# Supplementary Note: Sequence changes in a minibinder against translation initiation factor IF-3

## Target, site and starting design

The target was translation initiation factor IF-3, a bacterial protein that binds the small ribosomal subunit and helps control the start of translation. The sequence used may represent one domain of it.

Target sequence: MNKTIRTNGAIRARELRVIGSDGEQLGVMSLRDALAAAEEAGLDLVEISPNANPPVAKIVNWGKYRYQKMKDQQRNRKLAKASDLKQMRFGLKIGQGDLEVKLRKVRKFLEEGHKVRIQVIYKGREMAHKEIGYELIEKITALLEEVAIVEQKPQMAGRNLSVVIRSK

The binder was a small helical protein.

Starting design: SREELARVVAAALRVLRRMDLPEELREYRESLIARIERLLEEPEIDPRKALEIARRIYYMVAVENPDDPELQREAEEAFERARAQ

Computed backbone of the complex, before any changes:
Amino acid sequence: MNKTIRTNGAIRARELRVIGSDGEQLGVMSLRDALAAAEEAGLDLVEISPNANPPVAKIVNWGKYRYQKMKDQQRNRKLAKASDLKQMRFGLKIGQGDLEVKLRKVRKFLEEGHKVRIQVIYKGREMAHKEIGYELIEKITALLEEVAIVEQKPQMAGRNLSVVIRSK
Amino acid sequence: SREELARVVAAALRVLRRMDLPEELREYRESLIARIERLLEEPEIDPRKALEIARRIYYMVAVENPDDPELQREAEEAFERARAQ
Repeated sequence: MNKTIRTNGAIRARELRVIGSDGEQLGVMSLRDALAAAEEAGLDLVEISPNANPPVAKIVNWGKYRYQKMKDQQRNRKLAKASDLKQMRFGLKIGQGDLEVKLRKVRKFLEEGHKVRIQVIYKGREMAHKEIGYELIEKITALLEEVAIVEQKPQMAGRNLSVVIRSK
Repeated sequence: SREELARVVAAALRVLRRMDLPEELREYRESLIARIERLLEEPEIDPRKALEIARRIYYMVAVENPDDPELQREAEEAFERARAQ
């Protein structure tokens, strides 16, 4: 259901609880008085809570308000999309070319709003050389640090050293 | 500043010496200690090397000493201070 935000003359309520541009409560007043207050401030009257009793309106710069609301909606869509957890496995002896290919995929997942579990897998006698995995997971997260934050610090489960990252 | 980077690296070194590590990391710990001590003797400390060391030690303590939250906090503080440089 599309929500229509009413401004100025489109507002139909007879009375409104009005919030000033600095967040101050101006109290309950008629629509006419609320419109006059907004005009005196050189701003717009925006019905922000139409289902309240009485409805709530705010005196704001409408362009700035719309811009901020649009940014908040984009953030919320990104968070909902990030419910998927992507995984990327790195062998302990990964070559530089394959490393770069996998890092590009991780960057793409992060740009799309996904969280990524980076998994460093030890095979056979590689568990005798745990330091190589520490060096690799540090290198991977360092290379991604301009776009990612560690959400879950590294953990070892069996032969699997993993860390979870998300976009900044 | 060199002084702040030295404090970060020294804090990370203290964490490394106090970690409970499995035998397969014994030689690695000694080689890393030697590398860190050399870094502390340099007239200028490379911020990228300090960050690398602090991050690696934080990751190691998080994995190897999960039941030592105080040591983990010390490592995390050193890492965060290194990142701020």

The modelled site lay mainly on target helices, from M127 to E145, with neighboring strand residues (I149, V150, Q155, M156, L161) and loop residues (K153, P154, K168). It combined an acidic stretch (E131, E135, E138, E145), a basic residue (K130) and a less polar area around Y134, I137, V150 and P154.

The binder met this surface mostly through its second and third helices. On helix 3, R55 and R56 paired with target glutamates, Y59 and V63 covered the less polar area, and E64 paired with K130. E52 sat close to the like-charged E138. All structures, and every gain, loss or null result below, are computed estimates, not measurements.

Each candidate was compared with the current lead, which at first was the starting design.

## E24Q

The first candidate carried E24→Q on binder helix 2. It was a much better predicted binder and became the current lead. E24 had packed against target A128 and K130; Q24 kept only the K130 contact. The mutation removed a negative charge while keeping a similar size, but the contacts do not explain the large gain, since an acid beside a lysine would normally seem suitable.

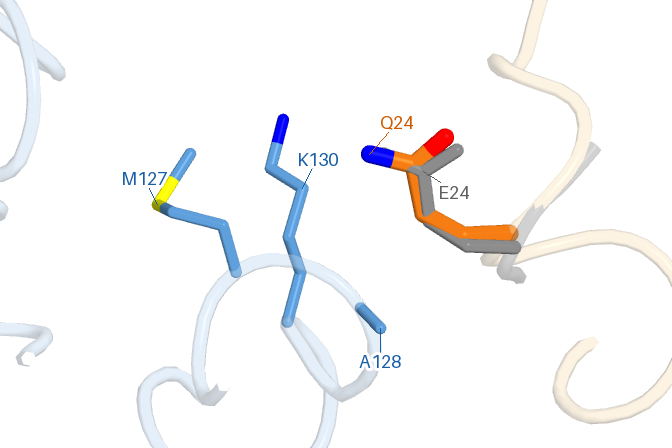
E24→Q near target residues M127, A128 and K130, with the old side chain in gray, the new one in orange and the target residues in blue. Each close-up shows one of several predicted models, with close polar atoms joined by dashes; the text counts only contacts that most of the models share.

## R55Y + V63L

This candidate combined R55→Y and V63→L, both on helix 3. Predicted binding was far weaker, and the lead was retained. R55 had packed on target E138 and A142 and formed a salt bridge with E145, while V63 had packed on Y134, P154 and Q155. The model found no reliable placement for the double mutant. Loss of the arginine's positive charge beside target acids probably contributed, though the effect of V63→L cannot be separated.

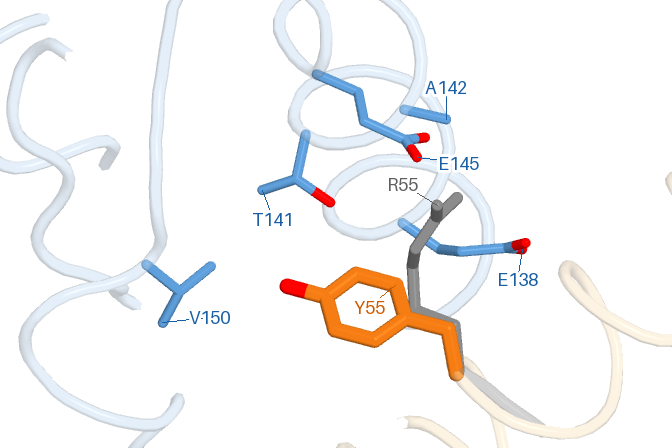
R55→Y laid onto the earlier design's pose, near target residues E138, T141, A142, E145 and V150.

## P22R + E64A

Here P22→R, in a binder loop, was joined with E64→A on helix 3. The calculation strongly disfavored the pair, so the lead stayed in place. P22 had made only marginal contact with target K130. E64 had done more, with a salt bridge to K130 and both packing and a hydrogen bond at Y134. The variant's binding position could not be predicted with confidence. The pair removed a negative charge near K130 and added a positive one, a plausible reason for the loss.

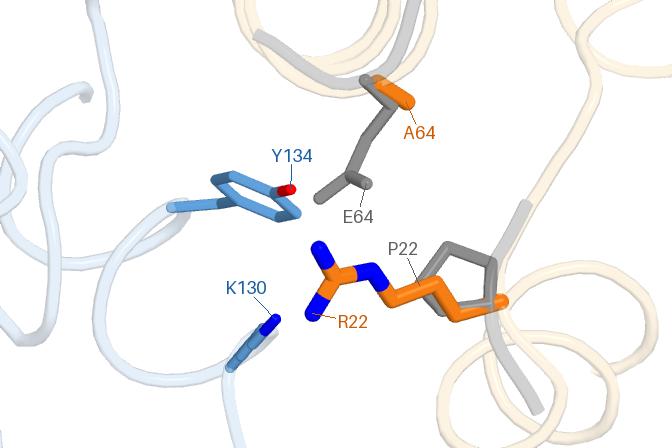
P22→R and E64→A near target residues K130 and Y134.

## V63I + E64A

The next candidate paired V63→I with E64→A, adjacent positions on helix 3. It was a much poorer predicted binder and was not carried forward. Before mutation, V63 contacted target Y134, P154 and Q155, and E64 bridged to K130 and engaged Y134. No dependable arrangement emerged afterward. Losing the acidic partner of K130 is a likely factor, but the contribution of the bulkier V63→I remains unknown.

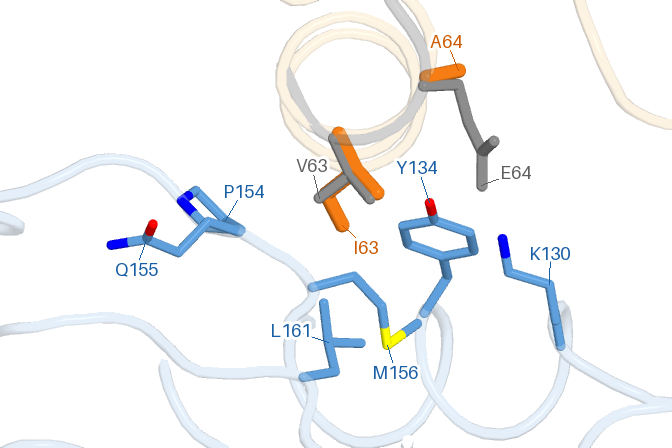
V63→I and E64→A laid onto the earlier design's pose, near target residues K130, Y134, P154, Q155, M156 and L161.

## E52Q + Y59F

E52→Q and Y59→F, both on helix 3, were tested together. Predicted binding was essentially unchanged, and the lead stayed as it was. Q52 still packed on target E138, now without the like charge. F59 lost the hydrogen bond to T141 but kept the contacts with I137, E138, T141 and P154 and added V150. R55 also gained packing on T141, while Y58 lost K153. The retained aromatic ring may have offset the lost hydroxyl.

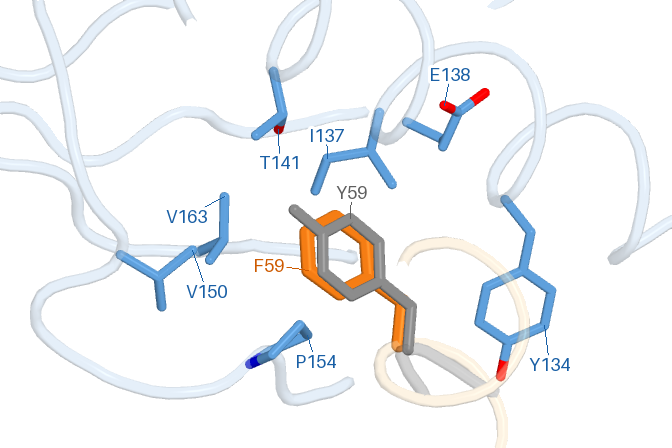
Y59→F near target residues Y134, I137, E138, T141, V150, P154 and V163.

## E52D + A62V

This candidate joined E52→D to A62→V, again on helix 3. It was predicted to diminish binding, and the lead was kept. The shorter D52 no longer held a steady contact with the target, whereas E52 had packed on E138 despite their like charges. V62 retained A62's contact with K153 and added P154, but Q72 on helix 4 lost its hydrogen bond to K153. D52 preserved the unfavorable charge without the packing, which may have contributed.

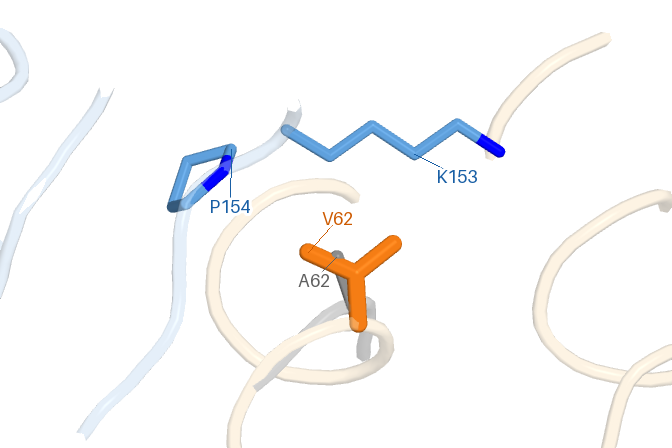
A62→V near target residues K153 and P154.

## L25Y + V63A

L25→Y on helix 2 was combined with V63→A on helix 3. Predicted binding dropped sharply, leaving the lead unchanged. L25 had packed on target K130 and E131, and V63 on Y134, P154 and Q155. The double mutant gave no trustworthy complex. Alanine is smaller than valine and probably filled the less polar area poorly, but L25→Y could also have been responsible.

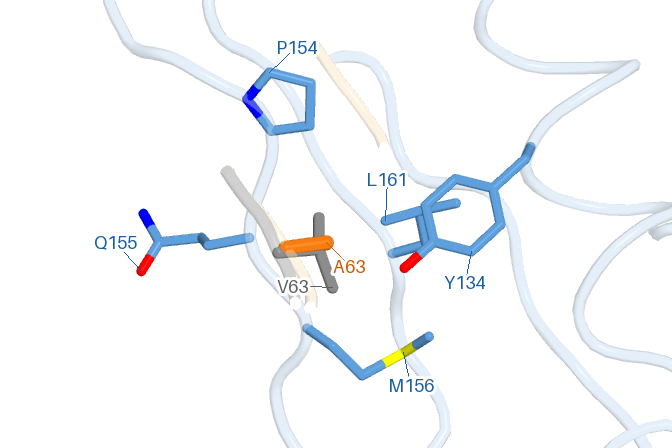
V63→A laid onto the earlier design's pose, near target residues Y134, P154, Q155, M156 and L161.

## E52Q + R56D

The mutations in this candidate were E52→Q and R56→D. The result was a far poorer predicted binder, and it was set aside. R56 had packed on target E135 and E138 and formed salt bridges with both. With aspartate in its place, the model could not settle on a binding position. Charge repulsion from those glutamates is the likeliest reason, especially as E52→Q had been tolerated alongside Y59→F.

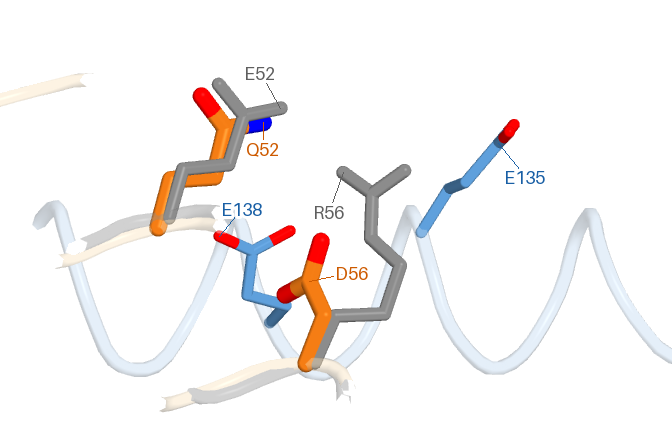
E52→Q and R56→D laid onto the earlier design's pose, near target residues E135 and E138.

## Y58H + M60R

Y58→H and M60→R were introduced together on helix 3. The calculation disfavored them by a wide margin, and the lead was retained. Y58 had packed on target K153 and M60 on Y134; neither contact could be placed confidently in the variant. Replacing nonpolar M60 with a charged side chain may have suited the Y134 contact poorly, although the pair does not show which mutation mattered more.

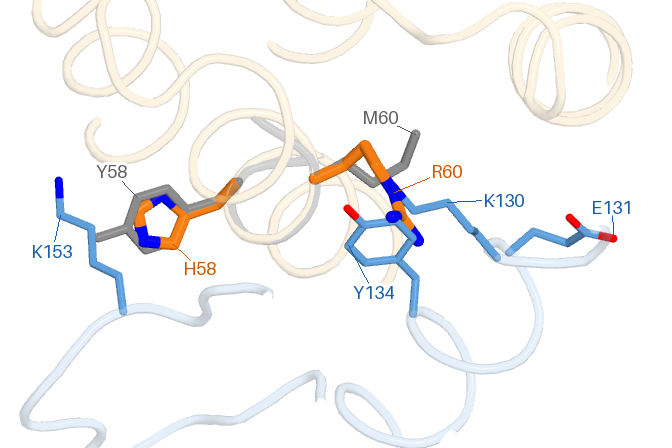
Y58→H and M60→R laid onto the earlier design's pose, near target residues K130, E131, Y134 and K153.

## Y59F

This candidate carried Y59→F alone. The calculation found no meaningful difference, so the lead did not change. The hydrogen bond to target T141 disappeared, while packing on I137, E138, T141 and P154 persisted and V150 was added. Y28 gained E135 and R55 gained T141, but Y58 lost K153. In isolation, then, the tyrosine hydroxyl appeared dispensable, presumably because the aromatic ring still covered the same surface.

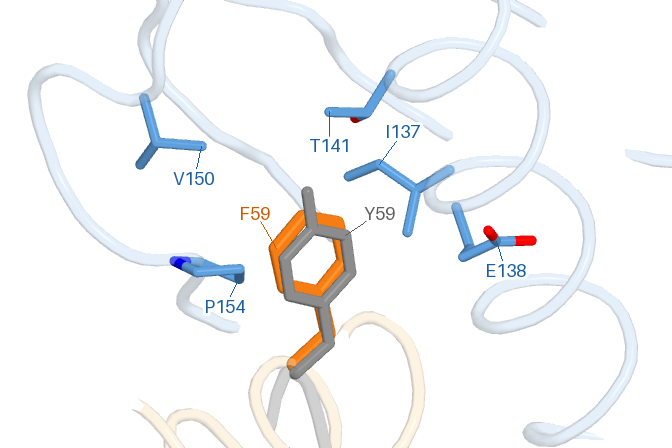
Y59→F near target residues I137, E138, T141, V150 and P154.

## S31R + Y58W

S31→R on helix 2 was paired with Y58→W on helix 3. Together they were predicted to boost binding, and the candidate became the current lead. S31 had held no steady contact; R31 came just within reach of target E131. At position 58, packing moved from K153 to V150. A large aromatic side chain against a nonpolar valine is a plausible source of benefit, as is a positive charge near a glutamate, but the two effects were not separated.

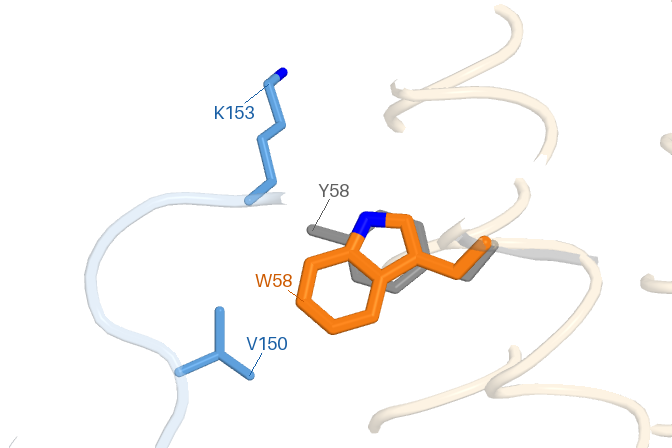
Y58→W near target residues V150 and K153.

## E52S + R56I

The next pair, E52→S and R56→I, altered two helix 3 positions facing target acids. Predicted binding was stronger, and both mutations were carried forward. S52 replaced a like-charge approach to E138 with a hydrogen bond. I56 gave up the arginine's salt bridge with E138 and packing on E135, but packed on E138. Elsewhere, L25 gained Y134, Y28 gained E135, and R31 formed a salt bridge with E131. The new polar contact at position 52 may have helped; removing the charge alone, as in E52→Q with Y59→F, had brought no clear gain.

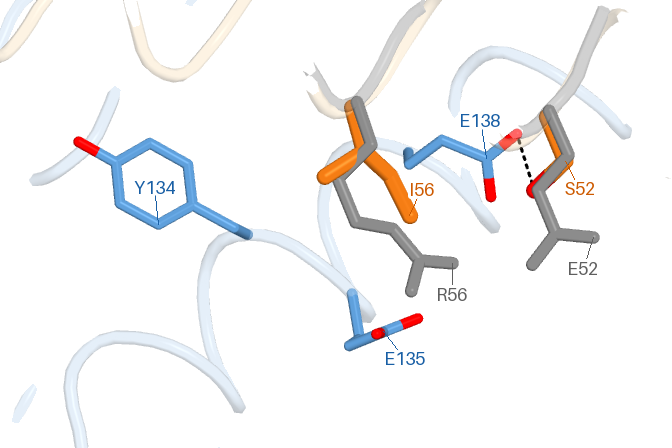
E52→S and R56→I near target residues Y134, E135 and E138.

## R55M + E64L

R55→M and E64→L replaced two charged helix 3 side chains with nonpolar ones. This was a much poorer predicted binder, and the lead remained. R55 had formed salt bridges with target E138 and E145, and E64 with K130, alongside its contacts with Y134. The model returned no convincing complex. Loss of charge pairing on both sides is a reasonable inference, without a way to apportion it.

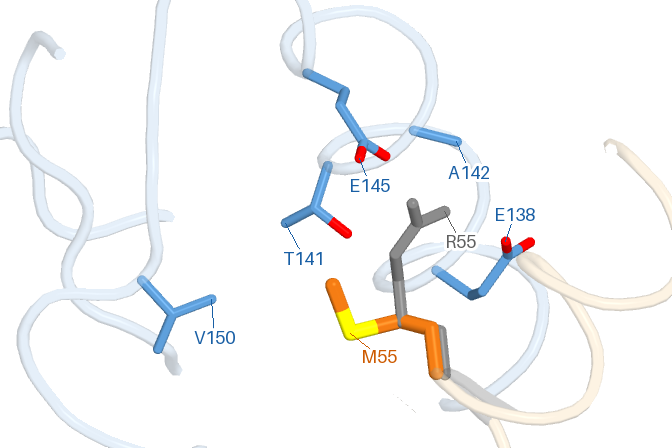
R55→M laid onto the earlier design's pose, near target residues E138, T141, A142, E145 and V150.

## Y59I + V63Y

In this candidate, Y59→I accompanied V63→Y. Predicted binding was much weaker, and neither mutation was retained. The binder shifted on the target. I59 lost E138, T141 and V150, including the hydrogen bond to T141, but reached Y134 and L161. Y63 gained K130, M156, L161 and a hydrogen bond to the backbone of G158, while losing P154 and Q155. R31 also lost its salt bridge with E131. The much larger side chain at 63 may have forced the shift, so new contacts did not ensure a better prediction.

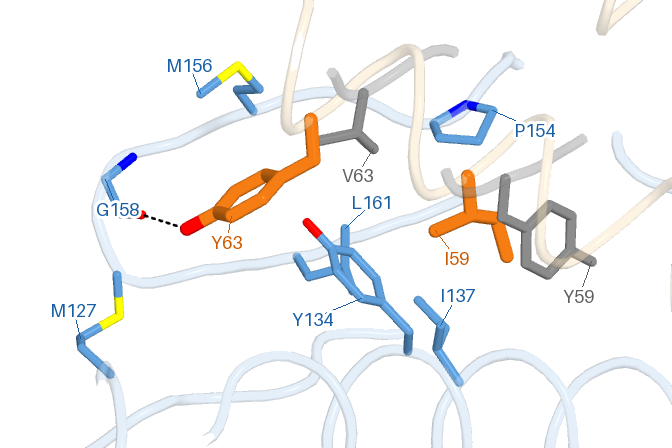
Y59→I and V63→Y near target residues M127, Y134, I137, P154, M156, G158 and L161.

## M60I + V63T

M60→I and V63→T were examined together. The candidate was predicted to bind about as well as the lead, which was left unchanged. I60 preserved packing on target Y134. T63 kept Y134 and Q155, exchanging P154 for M156. L51 gained E145, whereas L25 lost Y134. Both replacements stayed moderate in size and uncharged, which probably explains their tolerance.

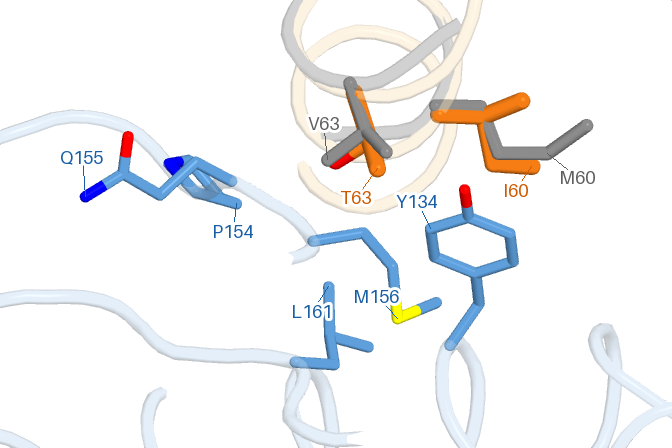
M60→I and V63→T near target residues Y134, P154, Q155, M156 and L161.

## Y59A + E64H

The last candidate combined Y59→A with E64→H. It was strongly disfavored by the calculation, and the lead was retained. The binder adopted a different pose: A59 only grazed target A10, and H64 formed a hydrogen bond to the backbone of G9. The former contacts of Y59 around T141 and of E64 with K130 and Y134 were gone. Losing the aromatic ring and the acidic side chain together probably removed much of what favored the original position.

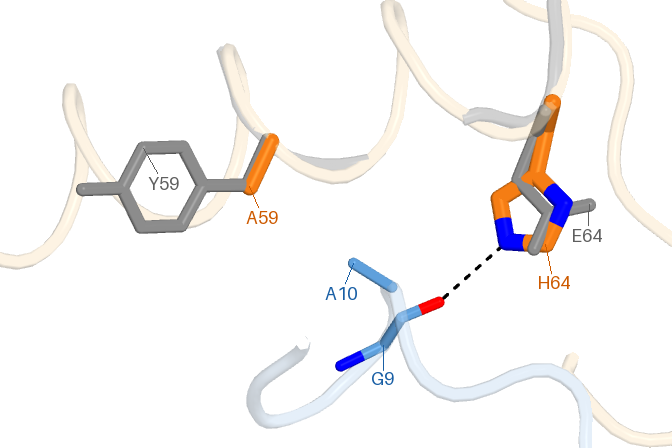
Y59→A and E64→H near target residues G9 and A10, with the old binder laid onto the new pose.

## Final design

The overall best was the lead carrying E24→Q, S31→R, E52→S, R56→I and Y58→W. It was a far better predicted binder than the starting design, with a confidently modelled interface.

Final design: SREELARVVAAALRVLRRMDLPEQLREYRERLIARIERLLEEPEIDPRKALSIARIIWYMVAVENPDDPELQREAEEAFERARAQ

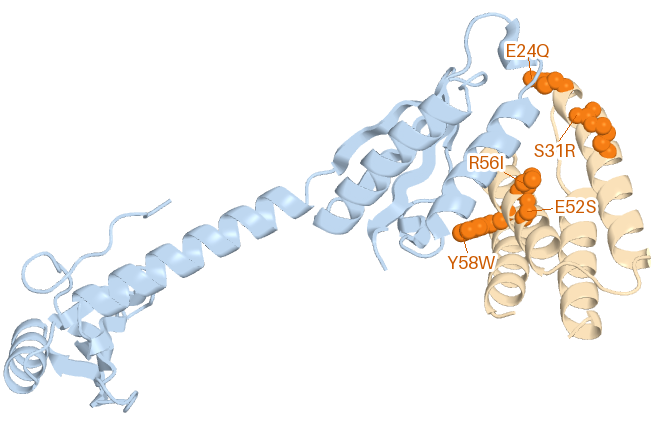
The whole final complex, with the target in pale blue, the binder in pale orange and side chains that differ from the start as orange spheres.

## What this target wants from a binder

The predictions favor a helix 3 that matches the target's mixed surface. Position 59 appears to need an aromatic ring: phenylalanine matched tyrosine, whereas isoleucine and alanine accompanied large losses, each with a second mutation. Position 63 seems to suit a compact side chain such as valine or threonine. Alanine, leucine, isoleucine and tyrosine all appeared in much poorer candidates, but always with partners. At position 60, a nonpolar residue facing Y134 looks safer than arginine.

Charge placement also matters. Keeping E64 opposite K130 and R55 near E138 and E145 is favored, though every replacement there was tested in a pair. Position 56 tolerated a change from arginine to isoleucine, but aspartate beside E135 and E138 should be avoided. At position 52, serine is the favored choice near E138, and acidic residues are best avoided.

At the edges, tryptophan at 58 and arginine at 31 are favored as a pair, with their separate contributions unresolved. Glutamine at 24 has the clearest individual support, even though its contacts do not reveal why.